Scientist: The binder covers a broad surface of an FAD-dependent oxidoreductase from Flavobacteriaceae, spanning helices, strands and loops.

The target is MKEYDVVVVGGGPAGGQVSRSLAKRGVNVLLVEKYNSFALNNFSSAGMTLEPMDEFNLSESVVGAYWKDLVIQCTKDIYTCESTNKKGVVLNFQKLREFLAEETKKFDGNVLMGHKYIGKTIKEDCVLVSLLAYDKSREVQIKTKLVVDATGPLRKVMYNANEQQPEMILGSGTEYEIKVSQEIYDNYKDKLLFFLGHKWAIKGTPGFSQWRTES

The starting 91-residue minibinder is SRRELVEAIREIREEVYSVFEKLQEKYNVDIEHEPPELQLDTEDEDDLDNVLVINFQPPVKVKIPDDLTPEELAYALIPIGFLMMFQGGIN

Backbone model:
Amino acid sequence: MKEYDVVVVGGGPAGGQVSRSLAKRGVNVLLVEKYNSFALNNFSSAGMTLEPMDEFNLSESVVGAYWKDLVIQCTKDIYTCESTNKKGVVLNFQKLREFLAEETKKFDGNVLMGHKYIGKTIKEDCVLVSLLAYDKSREVQIKTKLVVDATGPLRKVMYNANEQQPEMILGSGTEYEIKVSQEIYDNYKDKLLFFLGHKWAIKGTPGFSQWRTES
Amino acid sequence: SRRELVEAIREIREEVYSVFEKLQEKYNVDIEHEPPELQLDTEDEDDLDNVLVINFQPPVKVKIPDDLTPEELAYALIPIGFLMMFQGGIN
Repeated sequence: MKEYDVVVVGGGPAGGQVSRSLAKRGVNVLLVEKYNSFALNNFSSAGMTLEPMDEFNLSESVVGAYWKDLVIQCTKDIYTCESTNKKGVVLNFQKLREFLAEETKKFDGNVLMGHKYIGKTIKEDCVLVSLLAYDKSREVQIKTKLVVDATGPLRKVMYNANEQQPEMILGSGTEYEIKVSQEIYDNYKDKLLFFLGHKWAIKGTPGFSQWRTES
Repeated sequence: SRRELVEAIREIREEVYSVFEKLQEKYNVDIEHEPPELQLDTEDEDDLDNVLVINFQPPVKVKIPDDLTPEELAYALIPIGFLMMFQGGIN
């Protein structure tokens, strides 16, 4: 039975960040992700300014696109904040998660892909974590001192499947990658667009960013 | 020790909030937020050596002022998006 100091469940940005930071501190960490590849996750990229790239030691390799102009489309008005220089990024979510997992390994941490968390057994001084191996359809048990739940809003480790969770407001998003003419791409390629008002979306804020060219 | 592990994880989480607060200051946006404590499997904050499970992504509460201009609102949403990516669930 393999043993670790910390098991981090969930290979998203939160899980990857905590796992690489623990590994950098010399902690024997295991990051567990249920997907075999980070290409399988449908989470949207978020707009961000440039400052967190340096403060969080994020590689430029995780950037999907840069933007310099901030465009705010209201119901009747449009506001443009122009800049001569890049002001921010939109991250490629697959590359972000891949980078964080690779950093975990770089600092002698461990990453286990294709294993789904299915339960825990609490002992006096440790936790036995049960995982389902995707490729072999078998259970694997791991011993650890501490489990970190980074499964996002589902909180699968903190709450058992049939436990009542606290009431909260949940949001969901949908992202489409669309092909556009070169003229449309050239017009919007350096812009981050926000649409404000109920005309554009009920209870949400749609956005638009450059992802890649249509040729 | 387990206490040291819990404190390290707490420090890592505080680094995310430190970046969020710097972004608020840079863009002069006053976003009320309630920085949640890490959700631990014990209610006793003095009993860290018995913690076995930590929720790294407890619910994040933010309040956006009602009187923001569209530009101010857009600049508020950027730091909030950062916080949701690394601490909350991404939508």

How are substitutions in the binder judged?

Colleague: Each effect rests on a computed rating of a predicted interface, so neither structures nor outcomes are measured.

Scientist: The first trial changes phenylalanine 82 to tyrosine and phenylalanine 86 to histidine, in the second helix. What happens?

Colleague: The pair is predicted to destabilize the complex, so the start remains the working design. Tyr82 keeps target Phe56 but loses Pro52, while His86 leaves target Pro13, Gln17 and Phe56. Polar rings probably suit this largely hydrophobic patch poorly.

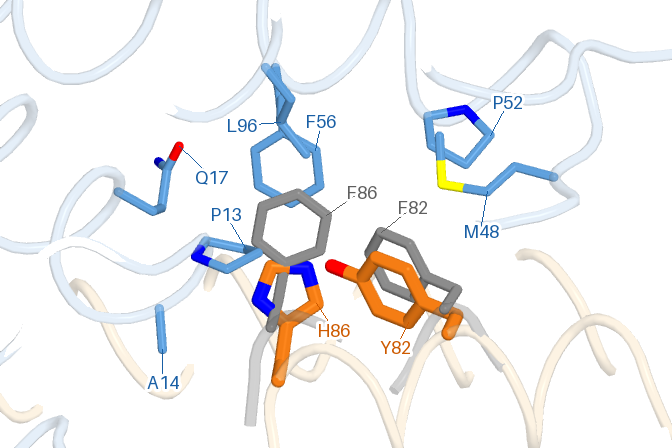
Phenylalanine 82 to tyrosine and phenylalanine 86 to histidine near target Pro13, Pro52 and Phe56, with old side chains gray, new ones orange and target residues blue. Each close-up shows one of several predicted models, with close polar atoms joined by dashes; a bond that most other predictions lack is treated as absent in the text.

Scientist: And tyrosine 27 to serine, in the first helix, with valine 51 to tryptophan, in a loop?

Colleague: They score about level and are not kept. Serine gives up the contact with target Thr49, and tryptophan, like valine, only grazes target Leu146.

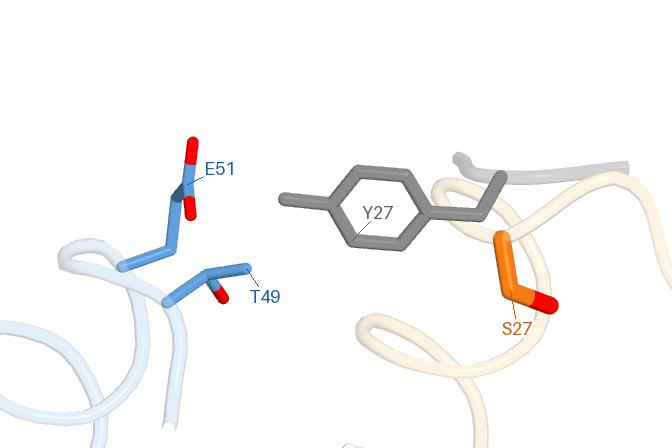
Tyrosine 27 to serine, beside target Thr49 and Glu51.

Scientist: What about serine 1 to glycine, valine 16 to glutamine, leucine 52 to valine and isoleucine 78 to methionine?

Colleague: Together they are predicted to boost binding, and they enter the working design. In the second helix, flexible Met78 trades target Thr49 for Gly47, keeping Met48 and Trp67. Val52, a good strand former, retains its backbone hydrogen bond to target Val147. Gln16 still meets target Phe56, and Gly1 has no stable contact. No single substitution can be credited.

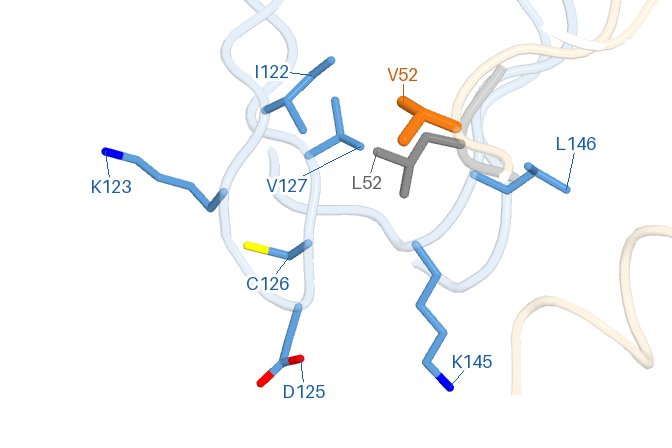
Leucine 52 to valine, near target Ile122, Cys126 and Val127.

Scientist: Aspartate 41 to leucine, in a loop, with proline 79 to valine?

Colleague: This scores above the working design and replaces it. Neither position touches the target much, though binder Gln16 gains a hydrogen bond to target Gln17. Removing proline may steady the second helix, but that is an inference.

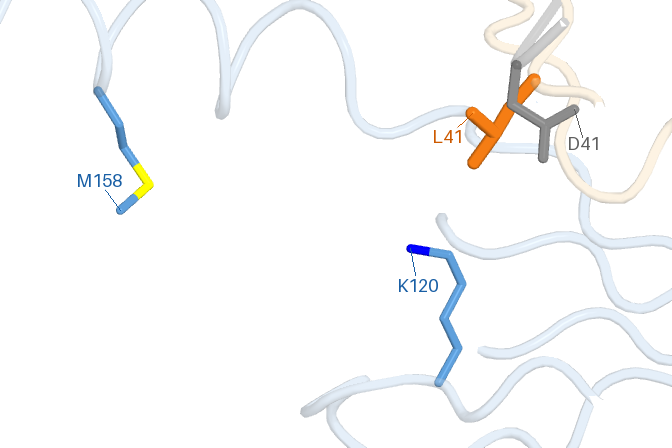
Aspartate 41 to leucine, near target Lys120 and Met158.

Scientist: How do isoleucine 12 to alanine and alanine 74 to valine fare, one in each helix?

Colleague: Predicted binding hardly moves, and neither is retained. Ala12 loses its packing against target Val18 and Leu22, surprisingly without a net cost. Val74 meets the same target residues as alanine: Leu70, Ile72 and Phe194.

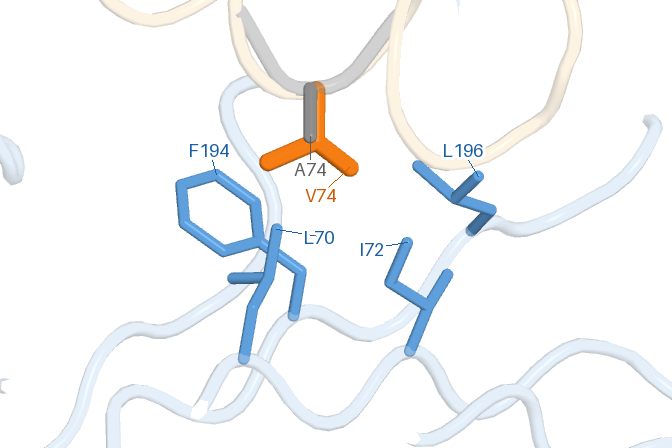
Alanine 74 to valine, beside target Leu70, Ile72 and Phe194.

Scientist: Take glutamine 16 to glutamate, glutamate 43 to aspartate, valine 52 to glutamine and asparagine 55 to aspartate.

Colleague: The result is roughly a tie, so the working design stands. On the binder's strand, Gln52 hydrogen-bonds to the backbone of target Lys123, and Asp55 forms a salt bridge with target Arg155. However, Glu16 loses the bond to target Gln17, and Asp43 leaves target Ile122. Gains and losses may cancel.

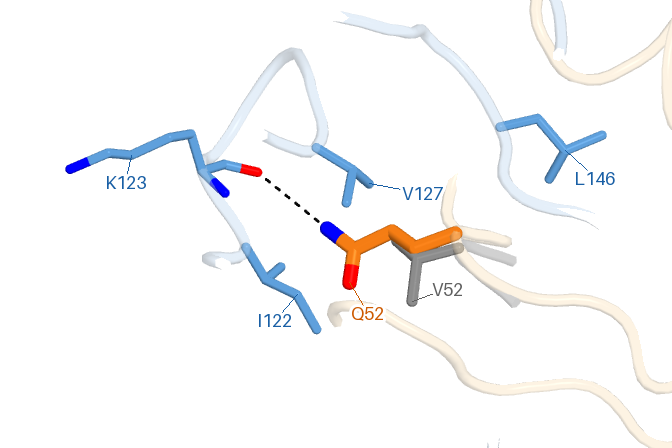
Valine 52 to glutamine, near target Ile122, Lys123 and Val127.

Scientist: And leucine 73 to phenylalanine with tyrosine 75 to phenylalanine, in the second helix?

Colleague: Again the predicted stability is similar, and they are set aside. Phe73 still rests on target Leu196, while Phe75 keeps target Thr49 and Leu70 and adds Trp67. The tyrosine hydroxyl appears dispensable.

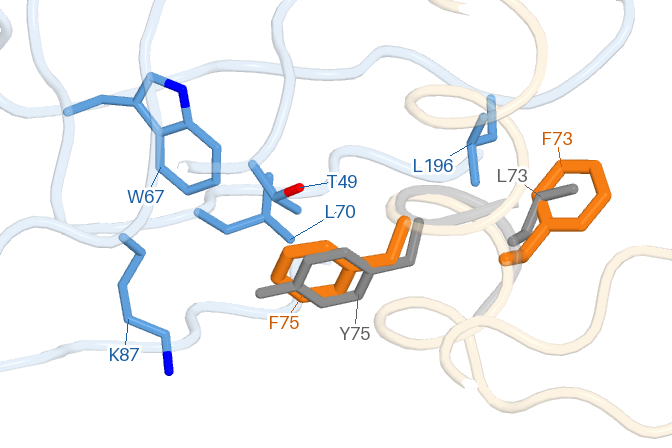
Leucine 73 to phenylalanine and tyrosine 75 to phenylalanine, near target Trp67, Leu70 and Leu196.

Scientist: In the first helix, what of arginine 2 to aspartate, leucine 5 to phenylalanine, lysine 22 to alanine and leucine 23 to tyrosine?

Colleague: These are predicted to diminish binding and are dropped. Asp2 loses a hydrogen bond to the backbone of target Lys145, and Ala22 cannot form lysine's salt bridge with target Glu55. Phe5 keeps the same neighbors. Tyr23 gains hydrogen bonds to target Thr49, perhaps too little to compensate.

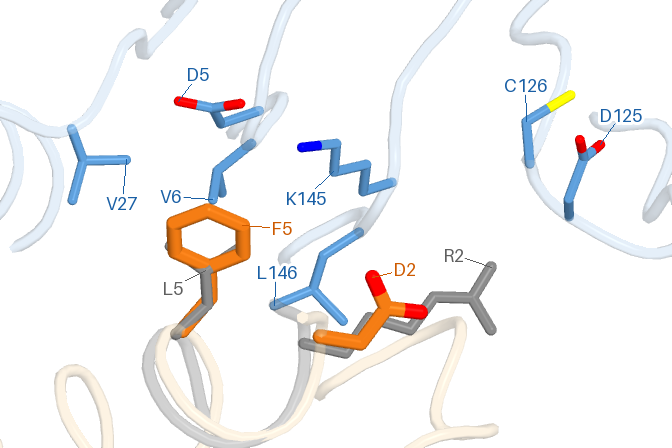
Arginine 2 to aspartate and leucine 5 to phenylalanine, near target Val6, Val27 and Lys145.

Scientist: What about two loop substitutions, asparagine 50 to serine and glutamine 87 to methionine?

Colleague: They are predicted to stabilize the complex and are carried forward. Neither position has a steady target contact before or after, so the cause is unclear. Elsewhere, binder Gln39 gains hydrogen bonds to target Arg155 and Tyr159, though other bonds disappear.

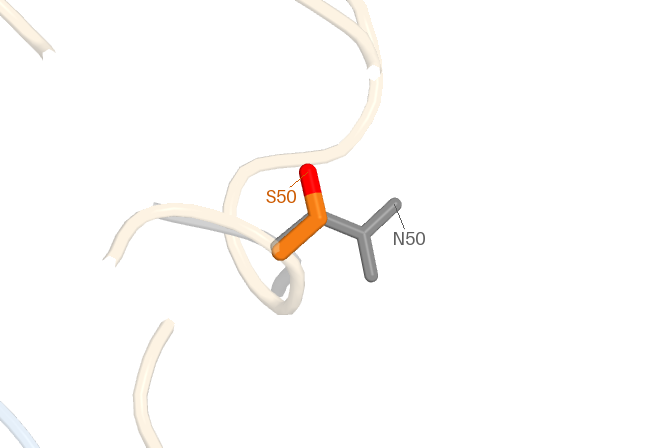
Asparagine 50 to serine, with no target residue close enough to draw.

Scientist: And tyrosine 27 to histidine with proline 58 to leucine?

Colleague: That pair scores below the working design, which stays. Tyr27 by now hydrogen-bonds to target Glu51, whereas histidine reaches only Thr49. That may matter, although serine was tolerated before this bond appeared. Leu58 loses a faint contact with target Arg155 and may loosen its loop.

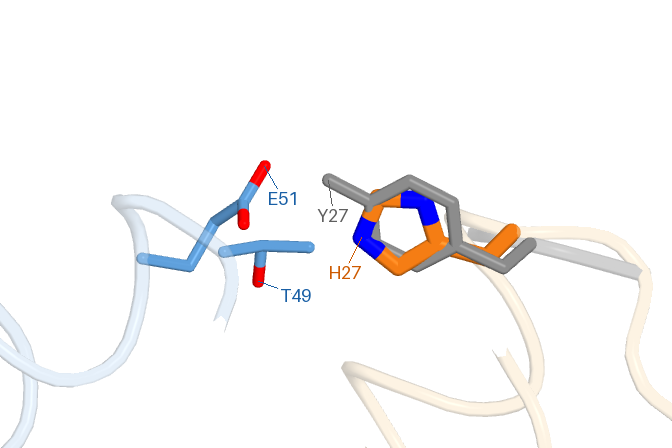
Tyrosine 27 to histidine, beside target Thr49 and Glu51.

Scientist: Consider isoleucine 12 to leucine, lysine 26 to glutamate, leucine 41 to lysine and asparagine 55 to valine.

Colleague: The model predicts diminished binding, so none is kept. Charge repulsion is a plausible cause: Glu26 faces target Glu51, formerly a salt-bridge partner, and Lys41 approaches target Lys120. Leu12 also shifts away from target Leu22 and Arg25, and Val55 loses target Asp149.

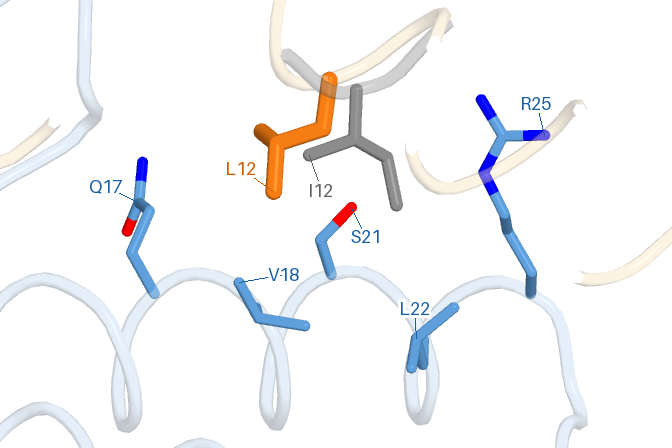
Isoleucine 12 to leucine, near target Gln17, Val18 and Ser21.

Scientist: What follows from isoleucine 12 to threonine, glutamate 15 to isoleucine, leucine 23 to phenylalanine and isoleucine 54 to asparagine?

Colleague: They score far below the working design and are discarded. Asn54 loses packing on target Leu146 and backbone hydrogen bonds to Val147 and Asp149, suggesting disrupted strand pairing. Ile15 forfeits the salt bridge to target Arg25. Thr12 trades packing for a hydrogen bond to target Ser21, while Phe23 keeps its partners. The blame cannot be assigned to one.

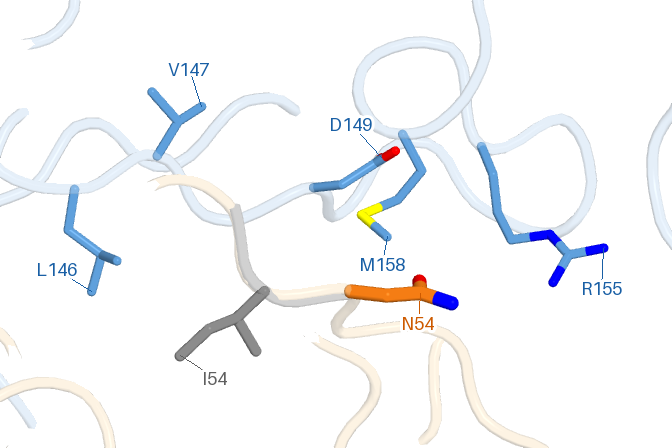
Isoleucine 54 to asparagine, near target Leu146, Val147 and Asp149.

Scientist: How about isoleucine 9 to valine, arginine 13 to tyrosine and glutamate 43 to aspartate?

Colleague: This trio is predicted to stabilize the complex and becomes the working design. Val9 keeps target Leu22 and adds Val148, so a smaller side chain may let the first helix settle better. Positions 13 and 43 have no lasting target contact in either form.

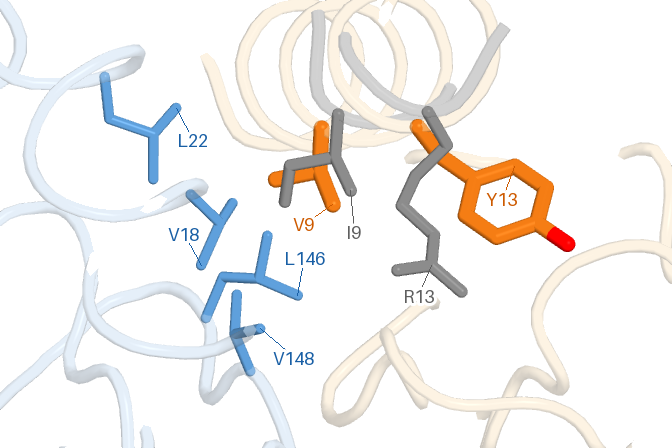
Isoleucine 9 to valine and arginine 13 to tyrosine, near target Leu22 and Val148.

Scientist: And isoleucine 12 to valine with leucine 38 to threonine?

Colleague: They score about the same and are left out. Val12 loses target Leu22 but keeps Val18, Ser21 and Arg25. On a short strand, position 38 only brushes target Met158 either way.

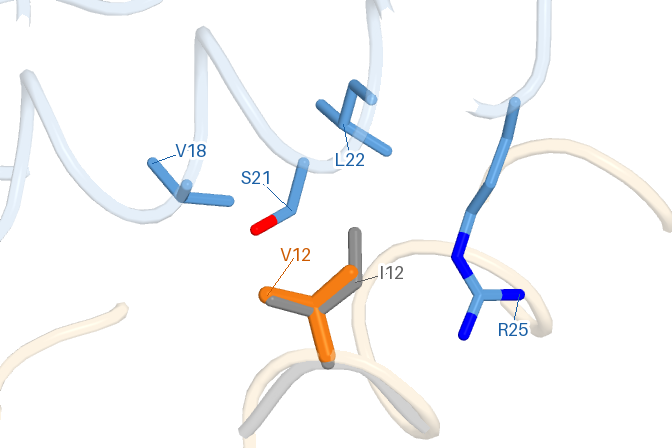
Isoleucine 12 to valine, beside target Val18, Ser21 and Leu22.

Scientist: What about arginine 2 to glutamine, isoleucine 12 to asparagine, glycine 88 to aspartate and isoleucine 90 to leucine?

Colleague: The set is predicted to destabilize the complex and is not adopted. Gln2 preserves the bond to target Lys145. In the tail, Leu90 gains target Phe43 and Phe93, while Asp88 stays peripheral. Asn12 hydrogen-bonds to target Ser21 but loses Leu22 and Arg25. Since alanine was tolerated there, polarity is a likelier problem than lost packing.

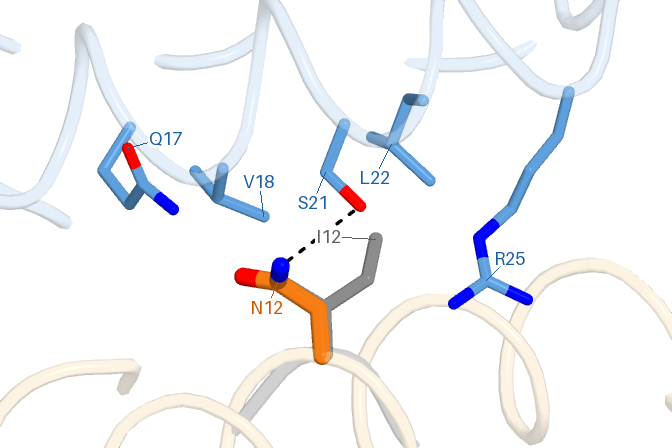
Isoleucine 12 to asparagine, near target Val18, Ser21 and Arg25.

Scientist: Which design comes out best overall?

Colleague: The one completed by the trial introducing Val9, Tyr13 and Asp43. It scores far above the start, with a confidently predicted interface.

Its sequence is GRRELVEAVREIYEEQYSVFEKLQEKYNVDIEHEPPELQLLTDDEDDLDSVVVINFQPPVKVKIPDDLTPEELAYALMVIGFLMMFMGGIN

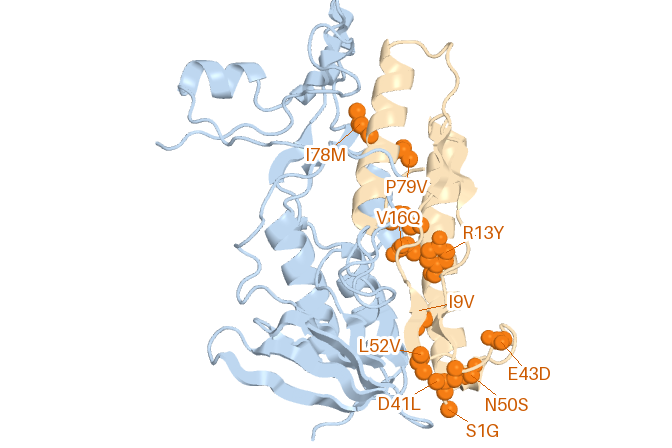
The final complex, with the target pale blue, the binder pale orange and side chains that differ from the start as orange spheres.

Scientist: So what does this target want from a binder?

Colleague: The predictions favor a strand paired with target Val147 and Asp149, carrying hydrophobic Ile54 and followed by the binder's Phe56. They favor nonpolar side chains at binder positions 9 and 12, against the target's Leu22 region, and at 74, 78, 82 and 86, with phenylalanine at the last two. Charges should be complementary: binder Glu15 with target Arg25, and binder Lys22 and Lys26 with target Glu55 and Glu51. They disfavor like charges facing each other and polar replacements at binder positions 12, 54, 82 and 86, though all this evidence comes from combined substitutions.